The target is a reverse transcriptase zinc-binding domain-containing protein from Pentapetalae.

Target sequence: MVVNVGGCSAIIQNGKFSIKKMYNQLRVTYTKVPWRRVFCRNKASPKALFITWLAAWNKLLTRDKLLVWKMVTNNICSLCGAAPESVEHLFFVCAYAKGIWSKVLDIIQFRRPVAGFKSKLEWAVKCERKHQLYLMLFAESVYHIWIERNSKIFKEKVRTPAAVFRDILFKVAVRANADQQRMLMV

Starting minibinder: NERLLRELMRLSFQVLDAFDYPEFRRKALDMFEEFAIGNGPEGSVREYIRFLKRVIREYREFLRRRRRQ

Predicted starting complex, target first:
């Protein structure tokens, strides 16, 4: 999909990241790739879709961006304490977030398809419903991790990954159809 | 500035309510796209705060009109 978004090399110039070039490239890619329709077709909660949209546009107010605005004095992730906070870190390199995301992947058994035409055709039929379920789980995971990150920073409270995962499952289940709900059962 | 950071985060969560109604959601997305394209990462925090306040104001006007209908 890098070809469809204009390629990463157009953004990097002599090893320097060009924010202006990235912005202009994303603008062109957006008009040619229906990113907006992909978010509108996702049945996740509207707030989850919006936060995910901000993350995709790299506009989510992670500590790396707040540090540039001098709104914070450091950029260390409040959830794991081990690395700078960025969209790339929070979703889902951060140990806290990775714990949640791993549980999500286990539930939907989202593993690589195996070779063979018949197997690929059968997987493709299942993939449409798993793909939609994956998109809902992805957006709700992004949202709920973001809520926990803010709760940690401003309320000094954070729930366990298991509790957050349970909320994510619940939010997706109430929006899922019957077939998708069966896929969420262990 | 802790006070400004708190205001920024408060508005960022408050604006999420604008996505509760499908009839306004498209307008909210359009406003965010125009802001992201027009201002990029080089914009100031004050410009972003003003923008969030504008989205919230337009959402409140939408709610008033909806209640009247």
């Amino acid at each position: 999909m890098v070809v469809n978004v204009g390629g990463c090399s157009a953004i990097i110039q002599n090893g320097k990241f060009s924010i202006k070039k990235m912005y202009n490239q994303l603008r062109v890619t957006y008009t040619k790739v229906p990113w907006r329709r992909v978010f509108c077709r996702n049945k996740a909660s509207p707030k989850a879709l919006f936060i995910t949209w901000l993350a995709a546009w790299n506009k989510l107010l992670t500590r790396d961006k707040l540090l540039v605005w001098k709104m914070v004095t450091n950029n260390i992730c409040s959830l794991c304490g081990a690395a700078p906070e960025s969209v790339e870190h929070l979703f889902f390199v951060c140990a806290y977030a990775k714990g949640i995301w791993s549980k999500v992947l286990d539930i939907i058994q989202f593993r690589r398809p195996v070779a063979g035409f018949k197997s690929k055709l059968e997987w493709a039929v299942k993939c449409e419903r798993k793909h939609q379920l994956y998109l809902m789980l992805f957006a709700e995971s992004v949202y709920h991790i973001w809520i926990e990150r803010n709760s940690k920073i401003f309320k000094e409270k954070v729930r366990t990954p298991a509790a957050v995962f349970r909320d994510i499952l619940f939010k997706v289940a109430v929006r899922a159809n019957a077939d998708q709900q069966r896929m969420l059962m262990v | 500035n802790e006070r400004l950071l708190r205001e920024l985060m408060r508005l960022s969560f408050q604006v999420l309510d604008a996505f509760d109604y499908p009839e306004f959601r498209r307008k909210a997305l359009d406003m965010f796209e125009e802001f992201a394209i027009g201002n990029g990462p080089e914009g100031s925090v004050r410009e972003y705060i003003r923008f969030l306040k504008r989205v919230i104001r337009e959402y409140r006007e939408f709610l008033r009109r909806r209640r009247r209908q």

All structures and binding changes here are a computational model's predictions, not measurements.

What happens when the binder takes the swaps M9→H and R25→Q? Predicted affinity increases sharply, and this becomes the working design. On the first helix, M9 touches the target's F154, while H9 also reaches target N150. Histidine's polar ring plausibly suits a spot shared by an aromatic group and an amide. On the second helix, Q25 rests against target P46, as the arginine does, but without the charge. The gain comes despite binder L8 losing touch with target W69, and neither swap can claim it alone.

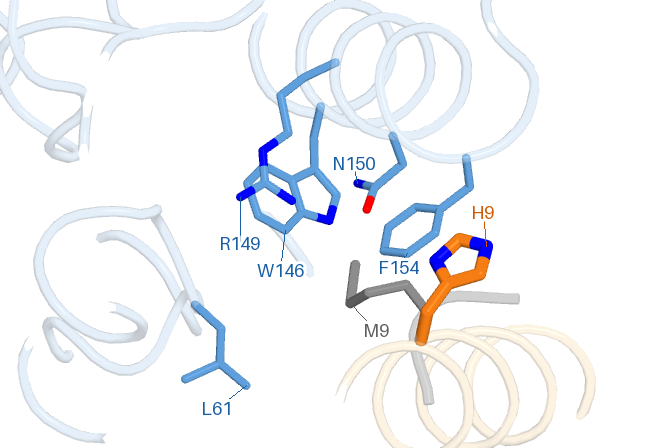
M9→H near target L61, W146, R149, N150 and F154, with the old side chain gray, the new one orange and target residues blue. These views use one predicted model apiece and draw its polar contacts as dashes; the discussion ignores those that don't recur across predictions.

How does the working design respond to F13→W, E33→V and V45→E? It is predicted to bind far more weakly, so the swaps are dropped. On the first helix, the bulkier W13 keeps target I147 but loses N150. On the second, V33 still meets target W53. On the third, E45 keeps target W69 but loses M71, placing a charge by a greasy patch. The binder also shifts, and its G40 loses a backbone hydrogen bond to target K59. Crowding at 13 or the charge at 45 could be responsible, but this step cannot separate the three swaps.

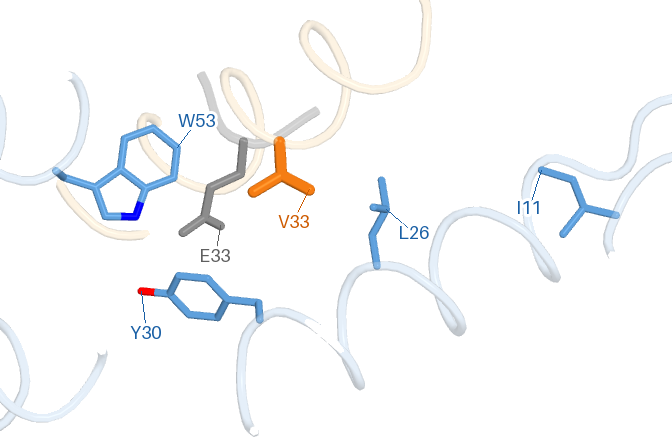
E33→V, with target I11, L26, Y30 and W53.

What about F19→M alone, on the first helix? This swap is predicted to strengthen binding and is carried forward. Both side chains lie against target F50, but with methionine the binder settles differently. Its L16 reaches target Y143 and its Q25 hydrogen-bonds to the backbone of target P46, although the bond from G40 to target K59 is lost. Trading a rigid ring for a flexible chain may let the neighbors fit better.

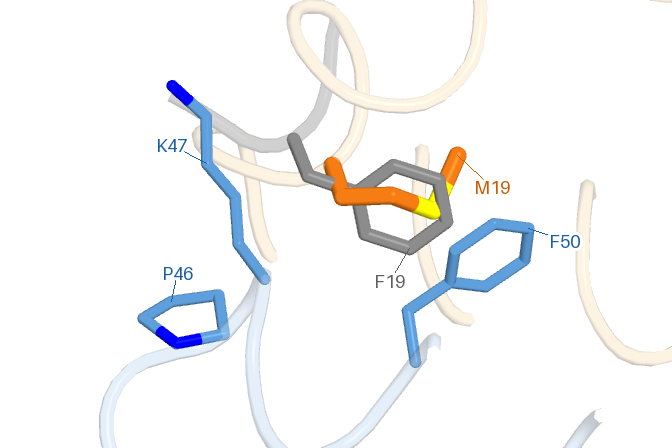
F19→M, with target P46, K47 and F50.

Does M19→V change things at the same spot? Predicted affinity stays about level, so M19 remains. The short, branched valine still touches target F50, suggesting that a modest hydrophobic side chain is enough here.

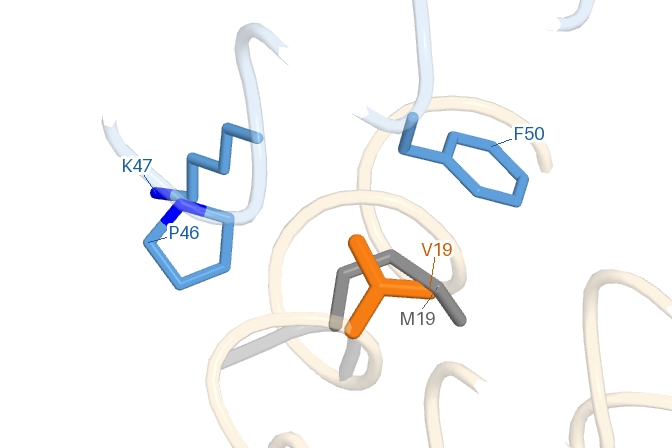
M19→V beside target P46, K47 and F50.

What does N39→H do at the end of the second helix? It makes little difference in silico and is left out. Neither asparagine nor histidine holds a lasting contact with the target, which probably explains the indifference.

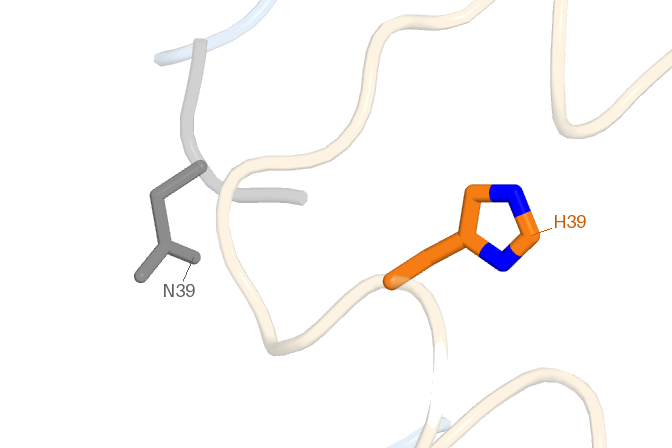
N39→H, with the old binder laid onto the new pose and no target residue close enough to draw.

How do K27→Y, A36→W and V45→P fare together? The result is expected to be a stronger binder and becomes the working design. On the second helix, the tiny A36 has no steady partner, whereas W36 lies against target W53, L54, W57 and K59. A broad indole ring suits these aromatic and aliphatic side chains. P45 keeps valine's contacts with target W69 and M71, and position 27 stays out of contact.

Elsewhere, binder L8 gains target M71, while binder D30 and E33 engage target Y23, the former through a backbone hydrogen bond. W36 offers the most visible explanation, but no step tests it alone.

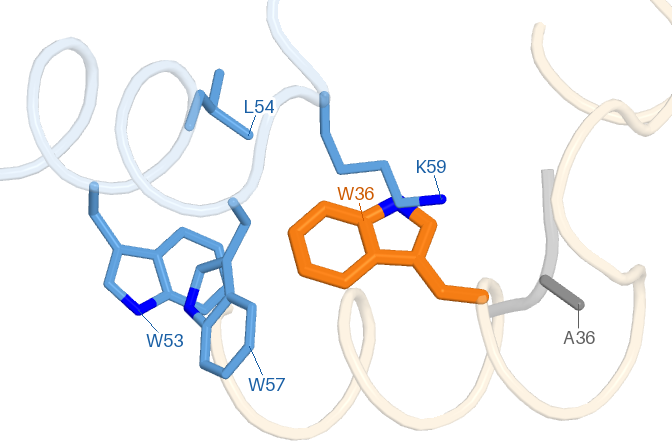
A36→W among target W53, L54, W57 and K59, with the old binder laid onto the new pose.

What if L29→A trims the second helix's leucine? The design is predicted to bind about as tightly, and L29 stays. Alanine keeps target W53 but gives up F50, and binder D30, E33 and E34 lose contacts with target Y23. The contacts alone do not explain why these losses cost so little.

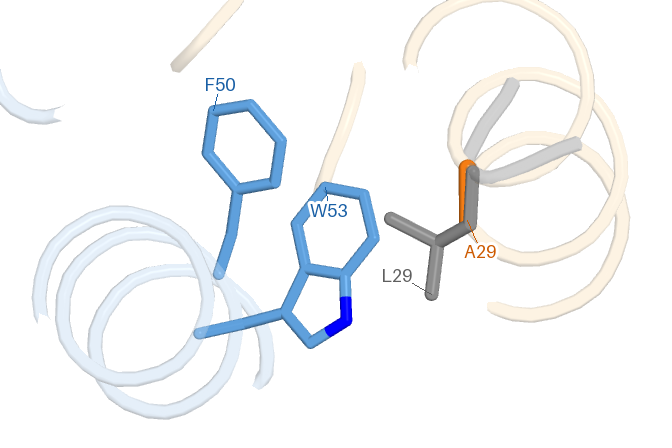
L29→A, with target F50 and W53.

Where do L5→S, D30→T and E34→L lead? Predicted affinity hardly moves, and none is adopted. On the first helix, L5 nestles among target L66, M71 and F154, while the small, polar serine only grazes the latter two. On the second helix, T30 loses aspartate's links to target Y23 and R27, and L34 loses target Y23 too. Binder E33 and I37 also shed contacts nearby, so this patch seems to contribute less than its appearance suggests.

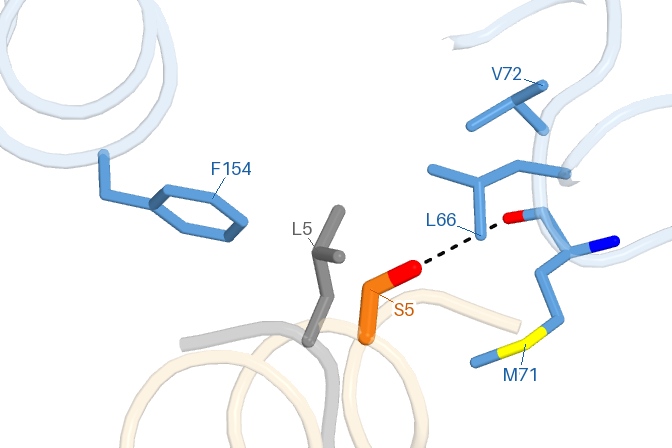
L5→S, with target L66, M71, V72 and F154.

What comes of pairing L29→Y with P41→D? The pair performs on a par with the working design in silico and is set aside. Y29 meets target F50 and W53, just as leucine does. In the binder's loop, D41 turns a glancing contact with target K59 into a salt bridge, and E42 gains target K65 and W69, while D30 loses its bond to target Y23. The new bridge may earn little because both charges already interact well with water.

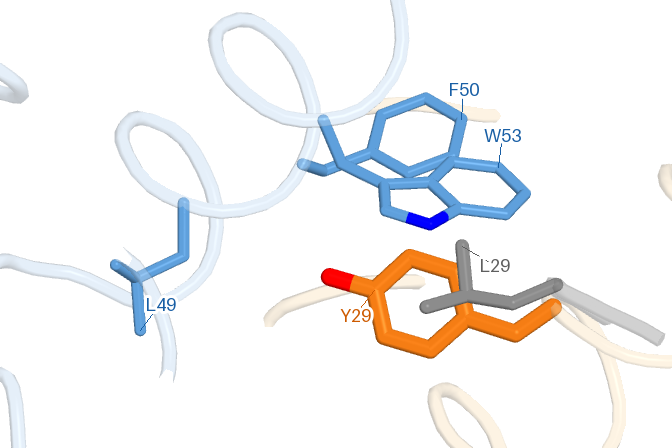
L29→Y near target L49, F50 and W53.

How does the second helix take E33→W and E34→I? Predicted binding is essentially unchanged, so both glutamates stay. W33 lies against target W53 and W57, but gives up the hydrogen bond to target Y23 and the salt bridge to R27. I34 leaves target Y23 and merely brushes I19. New aromatic contact may offset the lost polar links, or neither may matter much.

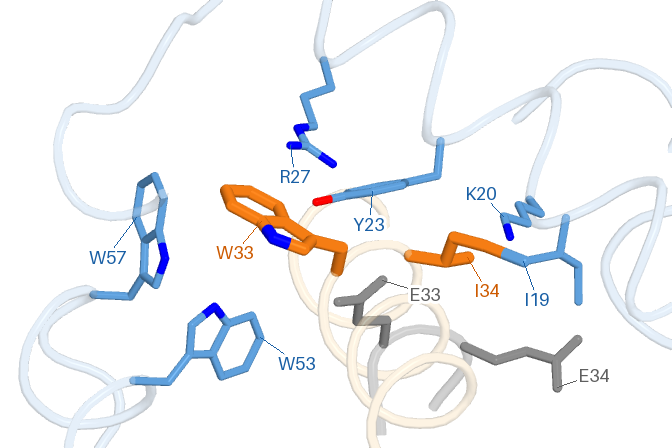
E33→W and E34→I, with target I19, K20, Y23, R27, W53 and W57.

Does Y48→L matter on the third helix? The variant is expected to be a comparable binder, and Y48 is retained. Leucine covers the same target residues, L61 and W69, so hydrophobic contact appears sufficient without tyrosine's ring or hydroxyl. Binder D30 and E34 again lose their links around target Y23.

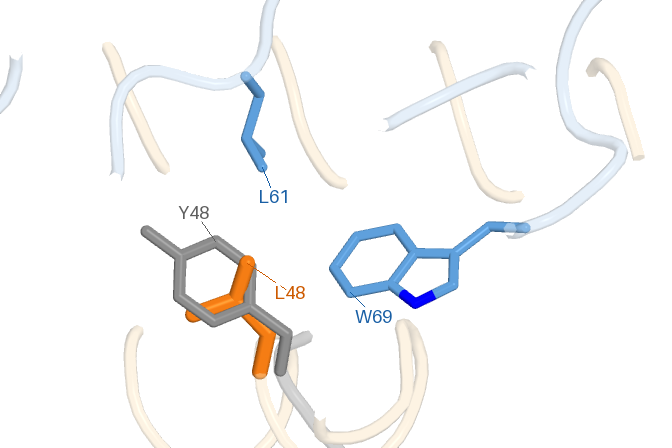
Y48→L beside target L61 and W69.

What is the effect of D30→L? Predicted affinity holds steady, and the swap is not kept. Leucine exchanges polar bonds to target Y23 and R27 for nonpolar contact with target C8, M22 and L26, while binder E33, E34 and I37 loosen from Y23. Given the earlier threonine result, position 30 looks broadly tolerant.

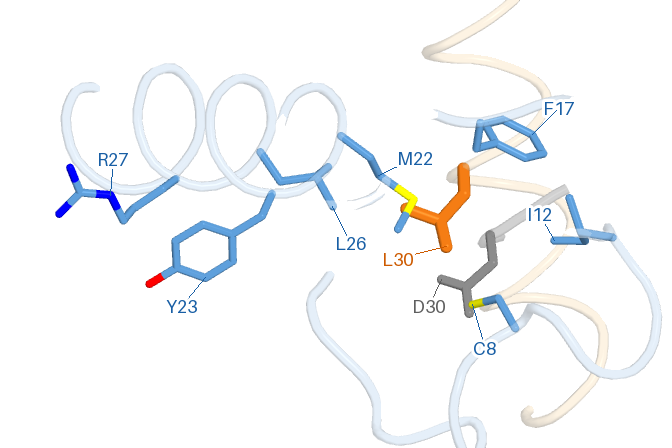
D30→L, with target C8, M22, Y23, L26 and R27 among the residues drawn.

And E33→N, which shortens the side chain and removes its charge? It is predicted to neither strengthen nor weaken binding appreciably, so E33 stays. Asparagine keeps only target W53, and both positions 30 and 33 lose their bonds to target Y23 and R27. With no new contact to compensate, those bonds look dispensable.

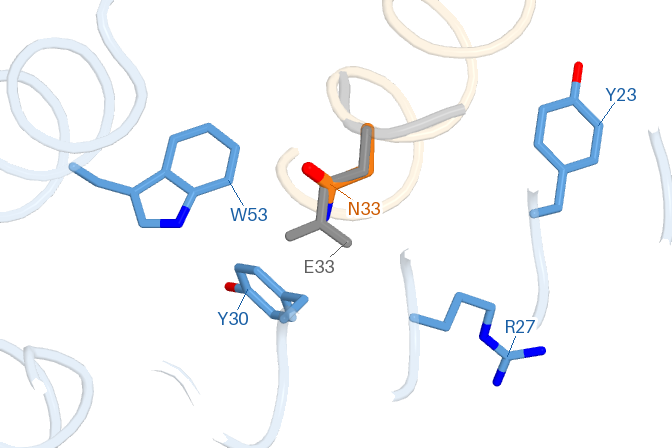
E33→N, with target Y23, R27, Y30 and W53.

What do the conservative swaps L5→I and E33→D bring? They roughly tie with the working design in silico and are passed over. I5 keeps target M71 and F154 but misses L66. The shorter D33 holds target Y23 and W53 without bridging to R27. Binder I37 gains target M22, and D30 loses its bond to target Y23. Every residue tried at 33 touches target W53, whatever else changes.

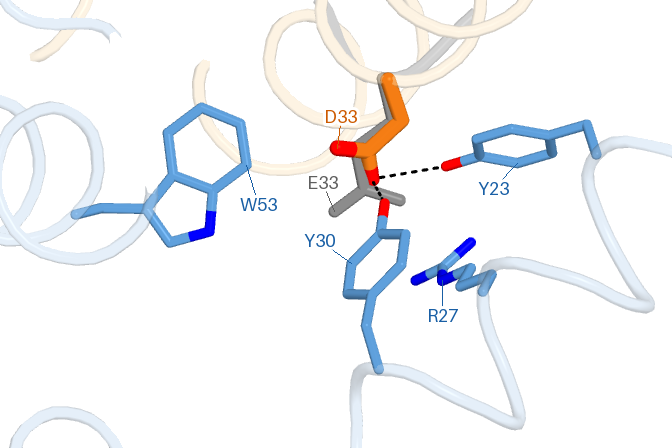
E33→D near target Y23, R27, Y30 and W53.

How about R6→Y and L8→I on the first helix, with E42→R in the loop? Predicted affinity is much the same, and the working design stands. Y6 meets target F154 as arginine does, and I8 moves from target L61 and M71 to W69, staying on hydrophobic surface. Position 42 only skims the target with either charge, which may be why reversing it is tolerated.

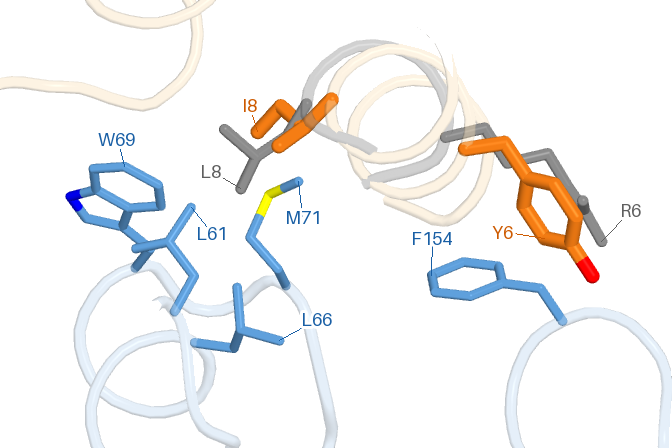
L8→I and R6→Y, with target L61, L66, W69, M71 and F154.

What does P41→E do in the loop? The design is predicted to bind about equally well, so proline stays. E41 gains a backbone hydrogen bond to target K59, while binder D30 and E34 lose their links around target Y23. As with aspartate here, a closer tie to K59 brings no clear net benefit.

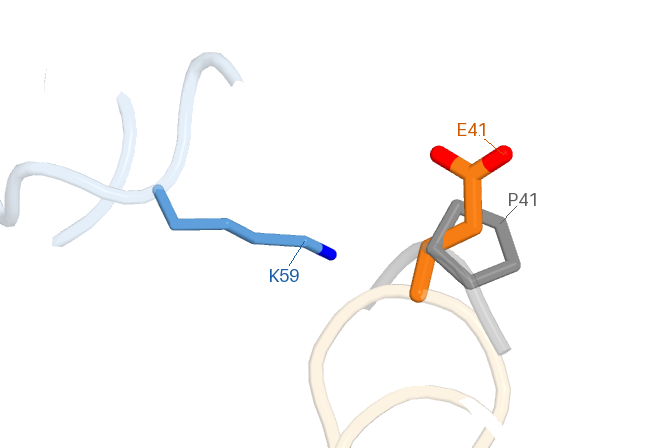
P41→E beside target K59.

The best design overall is the one from the sixth step, carrying M9→H, F19→M, R25→Q, K27→Y, A36→W and V45→P. It is predicted to bind far more tightly than the start, with a confidently modeled interface.

Final sequence: NERLLRELHRLSFQVLDAMDYPEFQRYALDMFEEFWIGNGPEGSPREYIRFLKRVIREYREFLRRRRRQ

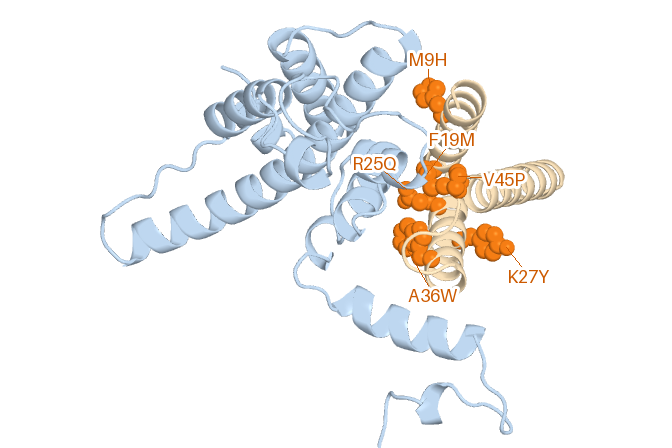
The final complex, with the target pale blue, the binder pale orange and side chains that differ from the start as orange spheres.

For this target, the predictions favor a broad hydrophobic face with a few polar partners. Binder F32 and W36 cover the target's aromatic stretch of F50, W53 and W57, with methionine or valine at 19 beside F50. Binder H9 and F13 meet target I147, N150 and F154, while L8, P45 and a hydrophobic residue at 48 cover target L61, W69 and M71. Binder Q25 bonds to the backbone of target P46, and the acidic D17 and D20 pair with target K47, alongside binder L16. Of these, H9, Q25, W36 and P45 arrive only in combinations, and positions 16, 17, 20 and 32 are never varied.

The predictions show little reward for refining binder positions 5, 29, 30, 33 and 34, or for adding charges to the loop. They disfavor phenylalanine at 19 and, most strongly, the combination of W13, V33 and E45. Since 33 accepts varied side chains, extra bulk at 13 and a charge at 45 are the likeliest things to avoid.